# Tuning a minibinder against a bacterial SIS domain-containing protein

The target is a bacterial SIS domain-containing protein: MSLDYVNQYLSETEKIIQDIDRNSIARAIDLLSDLKRDQGRLFILGIGGSAGNASHAVNDFRKICNIEAYAPTDNVSELTAWTNDDSFDVIFKNWLSTSKLSAKDALLVFSVGGGSLKASYNLVLAMEAAKEVGARIVSIVSRDGGAAKKLSDVCILVPVVAQERITPHAEGWQAILWHLIVGGIRD

The starting binder is: GSADVNSPENALLRKRAKNLLLTLVRRIAKEASKPDPNEAKIAELVEDIREMVEVLRDVSTPEEAEAFVAEVKGKLAKYPSESIREFLQ

Structure prediction before any mutation:
Amino acid sequence: MSLDYVNQYLSETEKIIQDIDRNSIARAIDLLSDLKRDQGRLFILGIGGSAGNASHAVNDFRKICNIEAYAPTDNVSELTAWTNDDSFDVIFKNWLSTSKLSAKDALLVFSVGGGSLKASYNLVLAMEAAKEVGARIVSIVSRDGGAAKKLSDVCILVPVVAQERITPHAEGWQAILWHLIVGGIRD
Amino acid sequence: GSADVNSPENALLRKRAKNLLLTLVRRIAKEASKPDPNEAKIAELVEDIREMVEVLRDVSTPEEAEAFVAEVKGKLAKYPSESIREFLQ
Repeated sequence: MSLDYVNQYLSETEKIIQDIDRNSIARAIDLLSDLKRDQGRLFILGIGGSAGNASHAVNDFRKICNIEAYAPTDNVSELTAWTNDDSFDVIFKNWLSTSKLSAKDALLVFSVGGGSLKASYNLVLAMEAAKEVGARIVSIVSRDGGAAKKLSDVCILVPVVAQERITPHAEGWQAILWHLIVGGIRD
Repeated sequence: GSADVNSPENALLRKRAKNLLLTLVRRIAKEASKPDPNEAKIAELVEDIREMVEVLRDVSTPEEAEAFVAEVKGKLAKYPSESIREFLQ
């Protein structure tokens, strides 16, 4: 029955609310508040559904928080040209390099698995580039957090509560959390 | 496994692992070249290199893996860090 599915899904959401590390969320707010006070730029990265979330989050960080934010995937010409002329691996790293990523900037990484040699390697390269120049990293990820768990200054881990629904919960919580974070950022 | 070294998947992983190793070398070089290097950060990066070397060994022939490991060690040899020296041994 559809009602049983609705109840199950929403019960999973309640368990995520109970289990998520609220301190990591507070630390993300503090880090991005510091970024705003430092007048740093925010680069929001994601693939697939997380790219859609990145695009929407850019609007909210710019409009509500007055933070200079960008998502590399918003320019389909750059995305396709780097993929076609080099590889999908470099779409973020090369964009950030041309954008002169520096220590005053931060990444906000949206991902389900957090990046690895086997999946979303483009995020690994982007986060490594950020570490190399001293840019800050906040991530919202699931599973074991992958490379993002290790490389981020703040990693918000969305708990896995249903193996068959990891992606919808992770991507849904990216949206819940960026809205929460935007509302909490302080001058 | 090592039985799969010629597969397209392992070739891709091998390329990616080598690229990440060189990235980690650059991060170590940048830290080690500072007037006051942070040895704890260097130690963490060296541990990352050790882990990635194991990945490279899993997806490469022994000859290819050890040739690249020697290249990585050569790039690190000039930096006076205890963590680096232990890795070079």

Every structure and binding effect described here comes from computational prediction rather than measurement.

## Step 1: Arg27→Glu + Asp48→Glu

Problem: Binder Arg27 forms a salt bridge with target Glu128 and lies against Lys131 and Glu132, while binder Asp48 pairs with target Lys150. With glutamate at both positions, would the binder lose its grip?

Solution: Yes, its predicted grip loosens sharply, and no reliable complex emerges. Repulsion from target Glu128 is a likely cause, though the two mutations are not separated here.

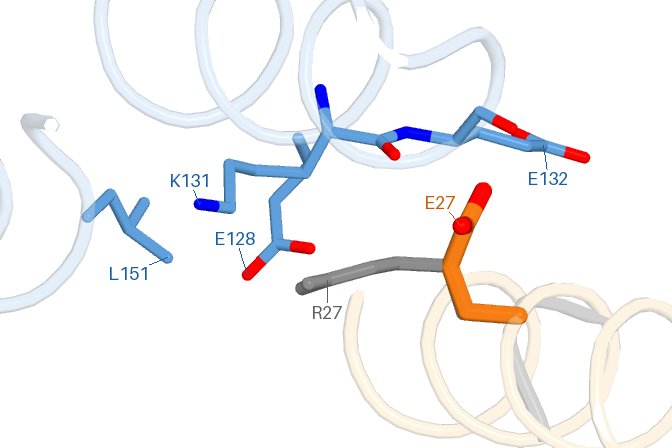
Arg27→Glu overlaid on the reference pose, with the old side chain gray, the new one orange, and target Glu128, Lys131, Glu132 and Leu151 blue. Throughout, dashed lines are the polar contacts of just the one model drawn; the text counts only contacts that most of the models share.

## Step 2: Thr23→Ile

Problem: Thr23, in the binder's first helix, rests against target Glu128. Is isoleucine here deleterious to binding?

Solution: No, it is predicted to be advantageous, and this variant becomes the reference. Ile23 keeps the contact, while binder Arg26 settles against target Glu132 and no longer sits near the like-charged Lys93. Isoleucine may cover the nonpolar stem of Glu128 better than threonine does.

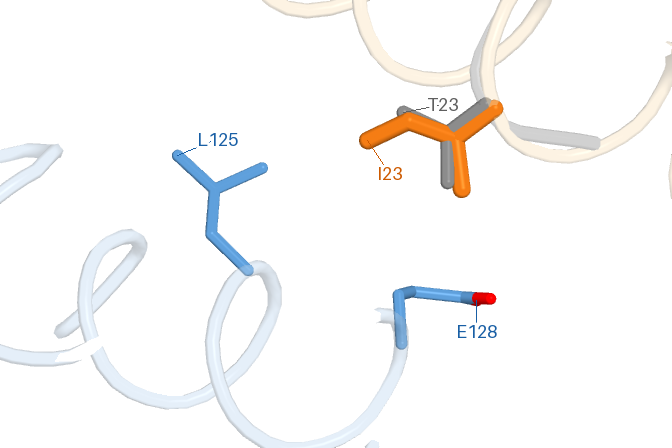
Thr23→Ile beside target Leu125 and Glu128.

## Step 3: Arg16→Val + Ala17→Leu + Arg26→Ala

Problem: Binder Arg16 forms a salt bridge with target Asp89, and both packs against and hydrogen-bonds with Leu117 and Tyr121. Binder Ala17 grazes target Leu117, and binder Arg26 pairs with target Glu132. Does this trio raise, lower or preserve binding?

Solution: It lowers predicted binding greatly, leaving the binder without a dependable placement. Removing the arginines' salt bridges is a plausible cause, but no single mutation can be blamed.

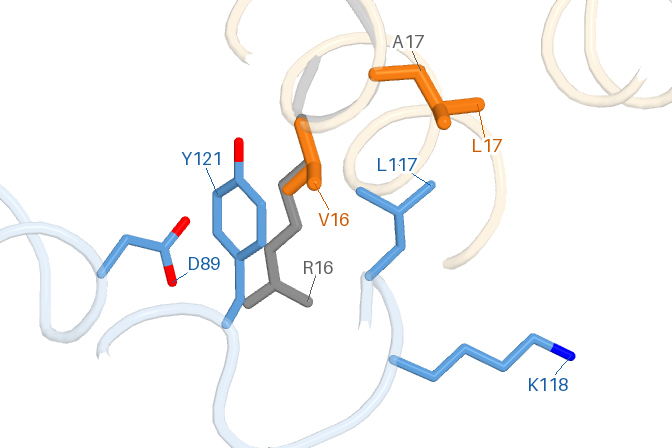
Arg16→Val + Ala17→Leu overlaid on the reference pose, near target Asp89, Leu117, Lys118 and Tyr121.

## Step 4: Arg27→Asp

Problem: Binder Arg27 still pairs with target Glu128 and leans on Lys131 and Glu132. What is the verdict on aspartate?

Solution: Strongly detrimental, by prediction. Asp27 loses the salt bridge and the packing, and puts a negative charge beside target Glu128. Since it is the only mutation, it supports the idea that this acidic spot needs a positive partner.

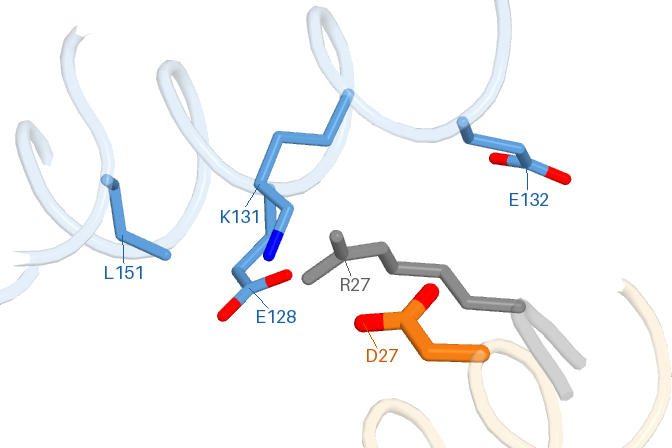
Arg27→Asp with target Glu128, Lys131, Glu132 and Leu151.

## Step 5: Arg16→Ile + Lys30→Gln

Problem: Binder Arg16 engages target Asp89, Leu117 and Tyr121, and binder Lys30 hydrogen-bonds to the backbone of target Glu132. What does replacing both do to the strength of the complex?

Solution: It weakens the modelled complex severely, and no convincing arrangement is found. Isoleucine can pack, but its side chain cannot supply arginine's polar bonds. That may explain the loss, although Lys30→Gln could contribute.

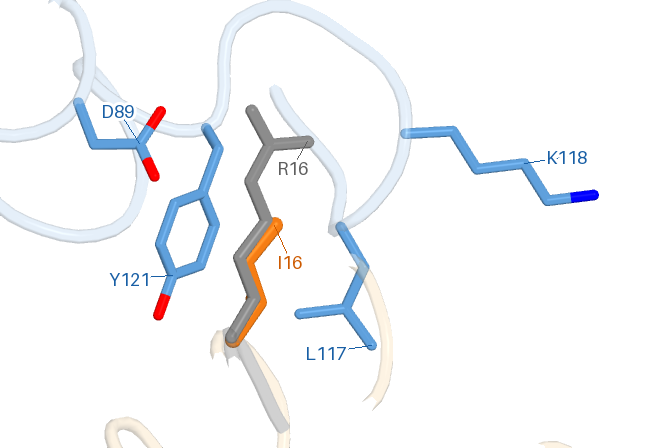
Arg16→Ile overlaid on the reference pose, among target Asp89, Leu117, Lys118 and Tyr121.

## Step 6: Leu13→Ala + Asn19→Gly + Arg27→Pro

Problem: Binder Leu13 sits against target Leu117 and Lys118, binder Asn19 brushes target Tyr121 and Leu125, and binder Arg27 pairs with target Glu128. Would this variant lose its grip?

Solution: Yes, its expected grip is far looser, and its position on the target becomes uncertain. Besides removing side chains that meet the target, these mutations probably destabilize the first helix, since glycine and proline are poor helix formers.

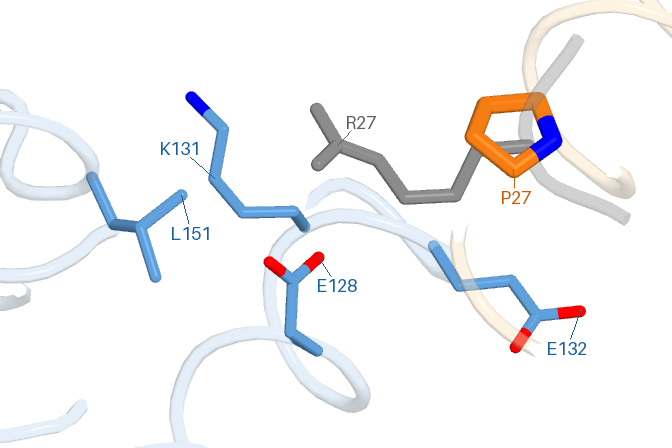
Arg27→Pro with target Glu128, Lys131, Glu132 and Leu151.

## Step 7: Leu20→Ala

Problem: Leu20, midway along the binder's first helix, nestles against target Val124 and Glu128. Is alanine deleterious here?

Solution: Yes, the prediction is heavily deleterious. Ala20 only skims target Leu117 and Tyr121, and binder Arg26 and Val55 also lose packing. A new hydrogen bond from binder Asn19 to Tyr121 does not compensate. Alanine seems too small to fill the middle of the interface.

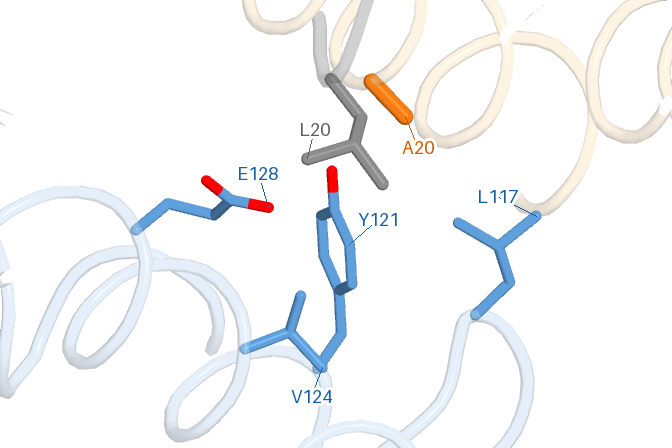
Leu20→Ala facing target Leu117, Tyr121, Val124 and Glu128.

## Step 8: Asn19→Glu + Asp48→Ser

Problem: Binder Asn19 hardly reaches target Tyr121 and Leu125, while Asp48, in the binder's second helix, forms a salt bridge with target Lys150. Does this pair raise, lower or preserve binding?

Solution: It raises predicted binding, and both mutations join the reference. Glu19 hydrogen-bonds to Tyr121 and packs against Leu125, despite approaching the target's negative Asp89. Ser48 holds Lys150 through a hydrogen bond. Glutamate's longer reach may help, but either mutation could be responsible.

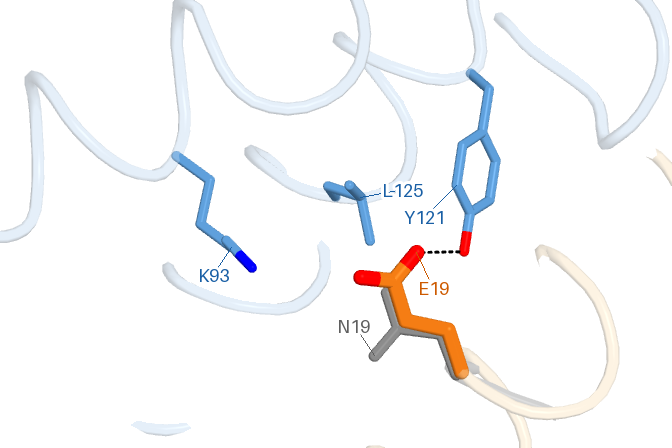
Asn19→Glu near target Lys93, Tyr121 and Leu125.

## Step 9: Leu13→Tyr + Arg16→Ile + Arg26→Lys

Problem: Binder Leu13 touches the target loop at Leu117 and Lys118. Binder Arg16 holds target Asp89, Leu117 and Tyr121, and binder Arg26 pairs with target Glu132. What is the verdict on changing all three?

Solution: Very detrimental in the prediction, which yields no trustworthy binding mode. Lysine preserves the charge at position 26, so the loss of Arg16's bonds or the bulk of Tyr13 seems the likelier cause.

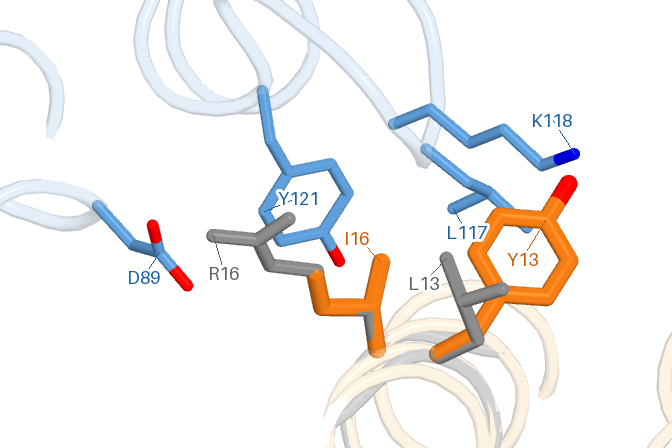
Arg16→Ile + Leu13→Tyr overlaid on the reference pose, by target Asp89, Leu117, Lys118 and Tyr121.

## Step 10: Glu44→Ser

Problem: Glu44, in the binder's second helix, has no lasting contact with the target. What does serine do to the strength of the complex?

Solution: It weakens the predicted complex. Ser44 makes no consistent contact either, so the contacts do not explain this result.

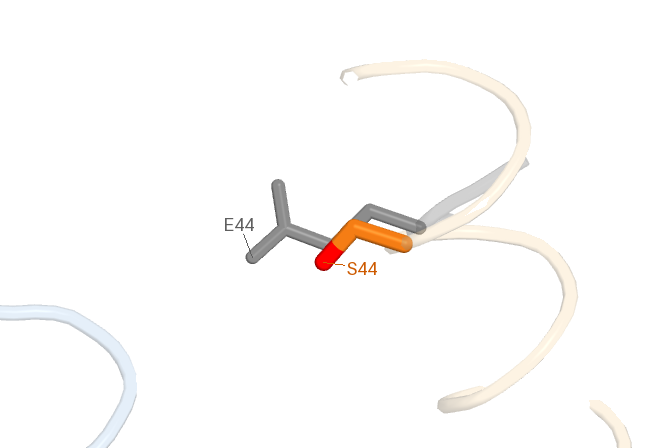
Glu44→Ser, with no target residue close enough to draw.

## Step 11: Leu13→Glu + Arg16→Thr

Problem: Binder Leu13 and Arg16 both cover target Leu117, and Arg16 also bonds with target Asp89 and Tyr121. Would these replacements loosen the binder's grip?

Solution: Yes, the computed grip loosens drastically, with no clear docking position. Glutamate is probably a poor partner for the hydrophobic Leu117, and threonine lacks the length and charge to pair with Asp89.

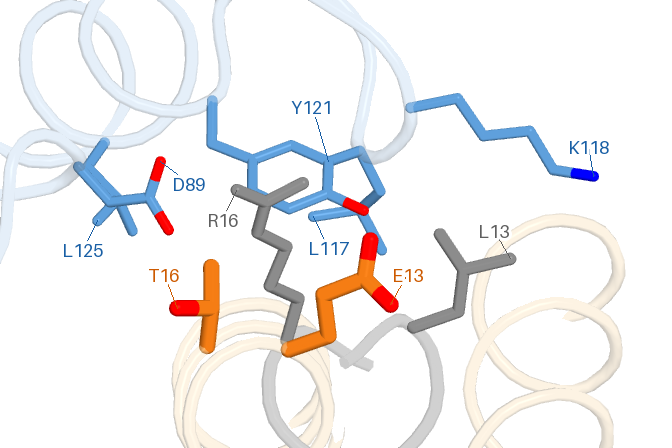
Arg16→Thr + Leu13→Glu with target Asp89, Leu117, Lys118, Tyr121 and Leu125.

## Step 12: Leu45→Ile + Arg50→Gly

Problem: Leu45 and Arg50 lie in the binder's second helix, and neither consistently meets the target. Is mutating them deleterious?

Solution: No, it is predicted to be about neutral, and the reference stays. Neither new residue engages the target, which may be why little changes, although binder Glu19 loses its packing against target Leu125.

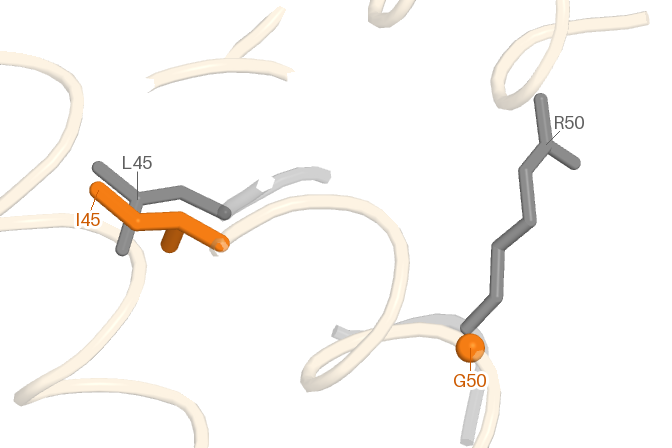
Leu45→Ile + Arg50→Gly, with no target residue near enough to show.

## Step 13: Lys41→Glu + Arg50→Gly + Met52→Thr

Problem: In the binder's second helix, Met52 presses against target Leu117, while binder Lys41 and Arg50 make no stable target contact. Do these mutations raise, lower or preserve binding?

Solution: They raise modelled binding, and all three enter the reference. Thr52 only grazes Leu117, and Glu41 and Gly50 stay off the interface. Binder Leu20 trades target Val124 for Leu117, and binder Glu19 no longer sits near target Asp89. A smaller residue 52 may allow this resettling, but its effect is not isolated.

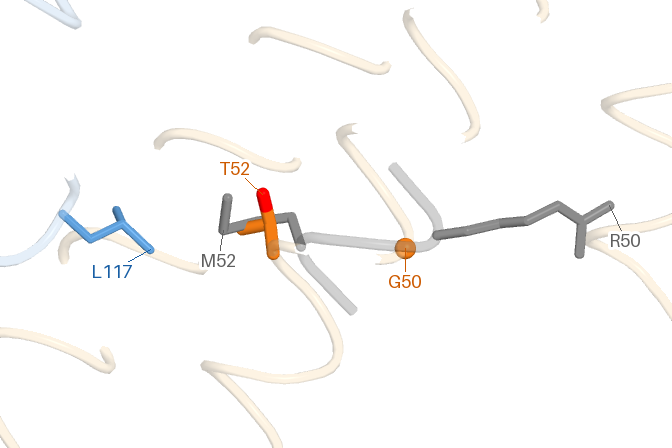
Met52→Thr + Arg50→Gly with target Leu117.

## Step 14: Glu19→Asp + Leu20→Arg

Problem: Binder Glu19 hydrogen-bonds to target Tyr121 and touches Leu125, while binder Leu20 lies against target Leu117 and Glu128. What is the verdict on this pair?

Solution: Highly detrimental to predicted binding. Asp19 keeps the hydrogen bond but loses Leu125. Arg20 keeps leucine's contacts, adds target Val124 and forms a salt bridge with Glu128, so contacts alone explain the drop poorly. Burying a charged group here may cost more than the salt bridge repays.

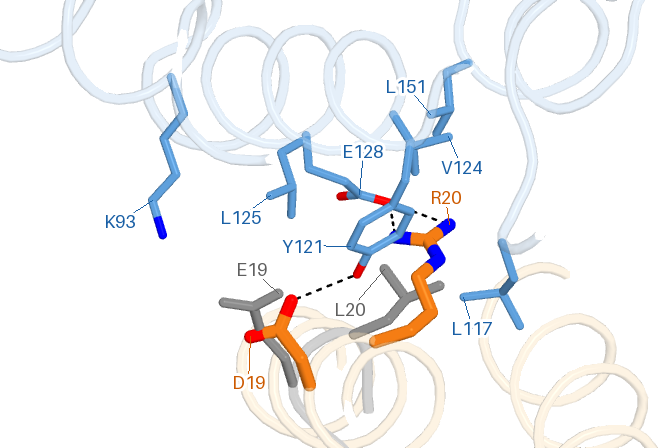
Leu20→Arg + Glu19→Asp among target residues including Leu117, Tyr121, Val124, Leu125 and Glu128.

## Step 15: Leu20→Pro

Problem: Binder Leu20 spans target Leu117 and Glu128. What does proline do to the strength of the complex?

Solution: It weakens the predicted complex greatly, and no credible bound structure remains. Proline lacks a backbone hydrogen-bond donor, so it probably distorts the helix while also removing leucine's packing.

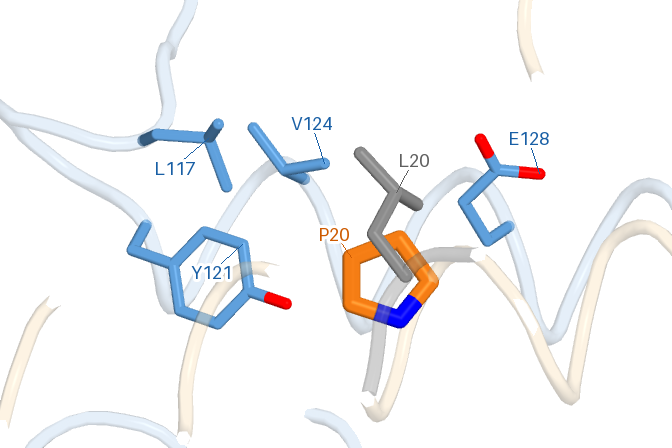
Leu20→Pro with target Leu117, Tyr121, Val124 and Glu128.

## Step 16: Glu19→Gly + Leu20→Met + Ile23→Leu

Problem: Binder Glu19 contacts target Tyr121 and Leu125. Binder Leu20 and Ile23 both rest on target Glu128, with Leu20 also reaching target Leu117. Would this variant lose its grip?

Solution: Yes, its modelled grip is much weaker. Gly19 retains only a faint touch on Tyr121, Met20 swaps Leu117 for Tyr121, and Leu23 stays on Glu128. Lost Glu19 contacts and a more flexible helix are plausible causes, though the hydrophobic swaps may matter too.

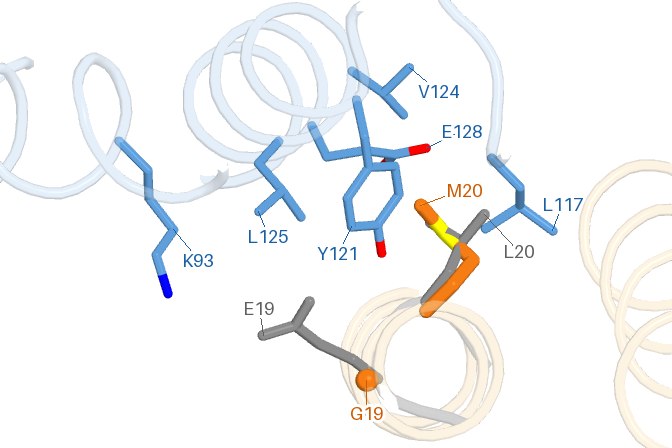
Leu20→Met + Glu19→Gly near target residues including Leu117, Tyr121, Leu125 and Glu128.

## Step 17: Leu24→Ser + Arg27→Asn

Problem: Binder Leu24 lightly touches target Glu128, while binder Arg27 forms a salt bridge with it and lies along target Lys131. Are these mutations deleterious?

Solution: Yes, they are predicted to be deleterious. Ser24 makes no lasting contact, Asn27 offers Glu128 only a hydrogen bond, and binder Ser48 loses its bond to target Lys150. A neutral amide may be only a partial substitute for arginine, which would fit the larger loss with aspartate.

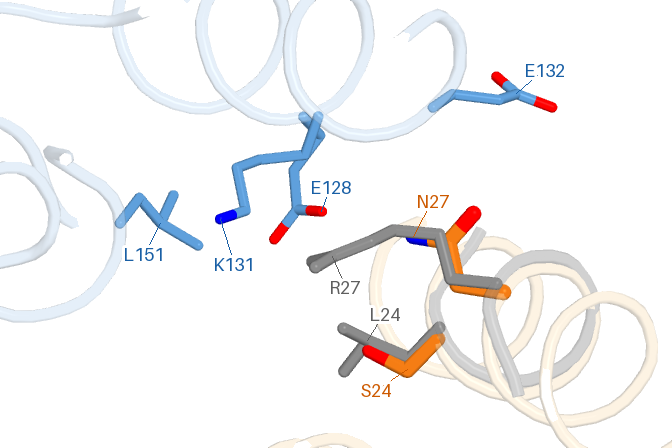
Arg27→Asn + Leu24→Ser with target Glu128, Lys131, Egl132 and Leu151.

## What this target wants from a binder

The best design is the reference from step 13, carrying Asn19→Glu + Thr23→Ile + Lys41→Glu + Asp48→Ser + Arg50→Gly + Met52→Thr. It is predicted to bind far better than the start, with a confidently modelled interface.

Its sequence is: GSADVNSPENALLRKRAKELLLILVRRIAKEASKPDPNEAEIAELVESIGETVEVLRDVSTPEEAEAFVAEVKGKLAKYPSESIREFLQ

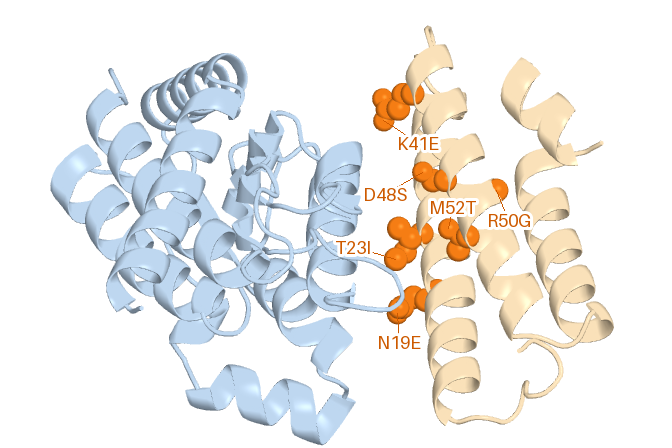
The whole final complex, with the target pale blue, the binder pale orange, and side chains that differ from the start as orange spheres.

The predictions favor an intact first helix with a hydrophobic center flanked by arginines. Single mutations give the clearest support for binder Leu20 against target Leu117 and Glu128, binder Ile23 against Glu128, and binder Arg27 pairing with that same glutamate. Binder Arg16, which ties together target Asp89, Leu117 and Tyr121, also looks important: every variant lacking it fares far worse, though each carries other mutations.

Around this core, the favored design puts hydrophobic Leu13 and Val55 on target Leu117, and uses Glu19 to reach target Tyr121 and Leu125. Its positive Arg26 and Lys30 engage target Glu132, while its polar Ser48 and acidic Glu51 meet target Lys150.

The predictions argue against an acid at binder position 27, shorter uncharged residues at 16, alanine and probably arginine at 20, and proline or glycine along the first helix's binding face. Even positions off the interface deserve care, as Glu44→Ser lowers predicted binding without any steady target contact.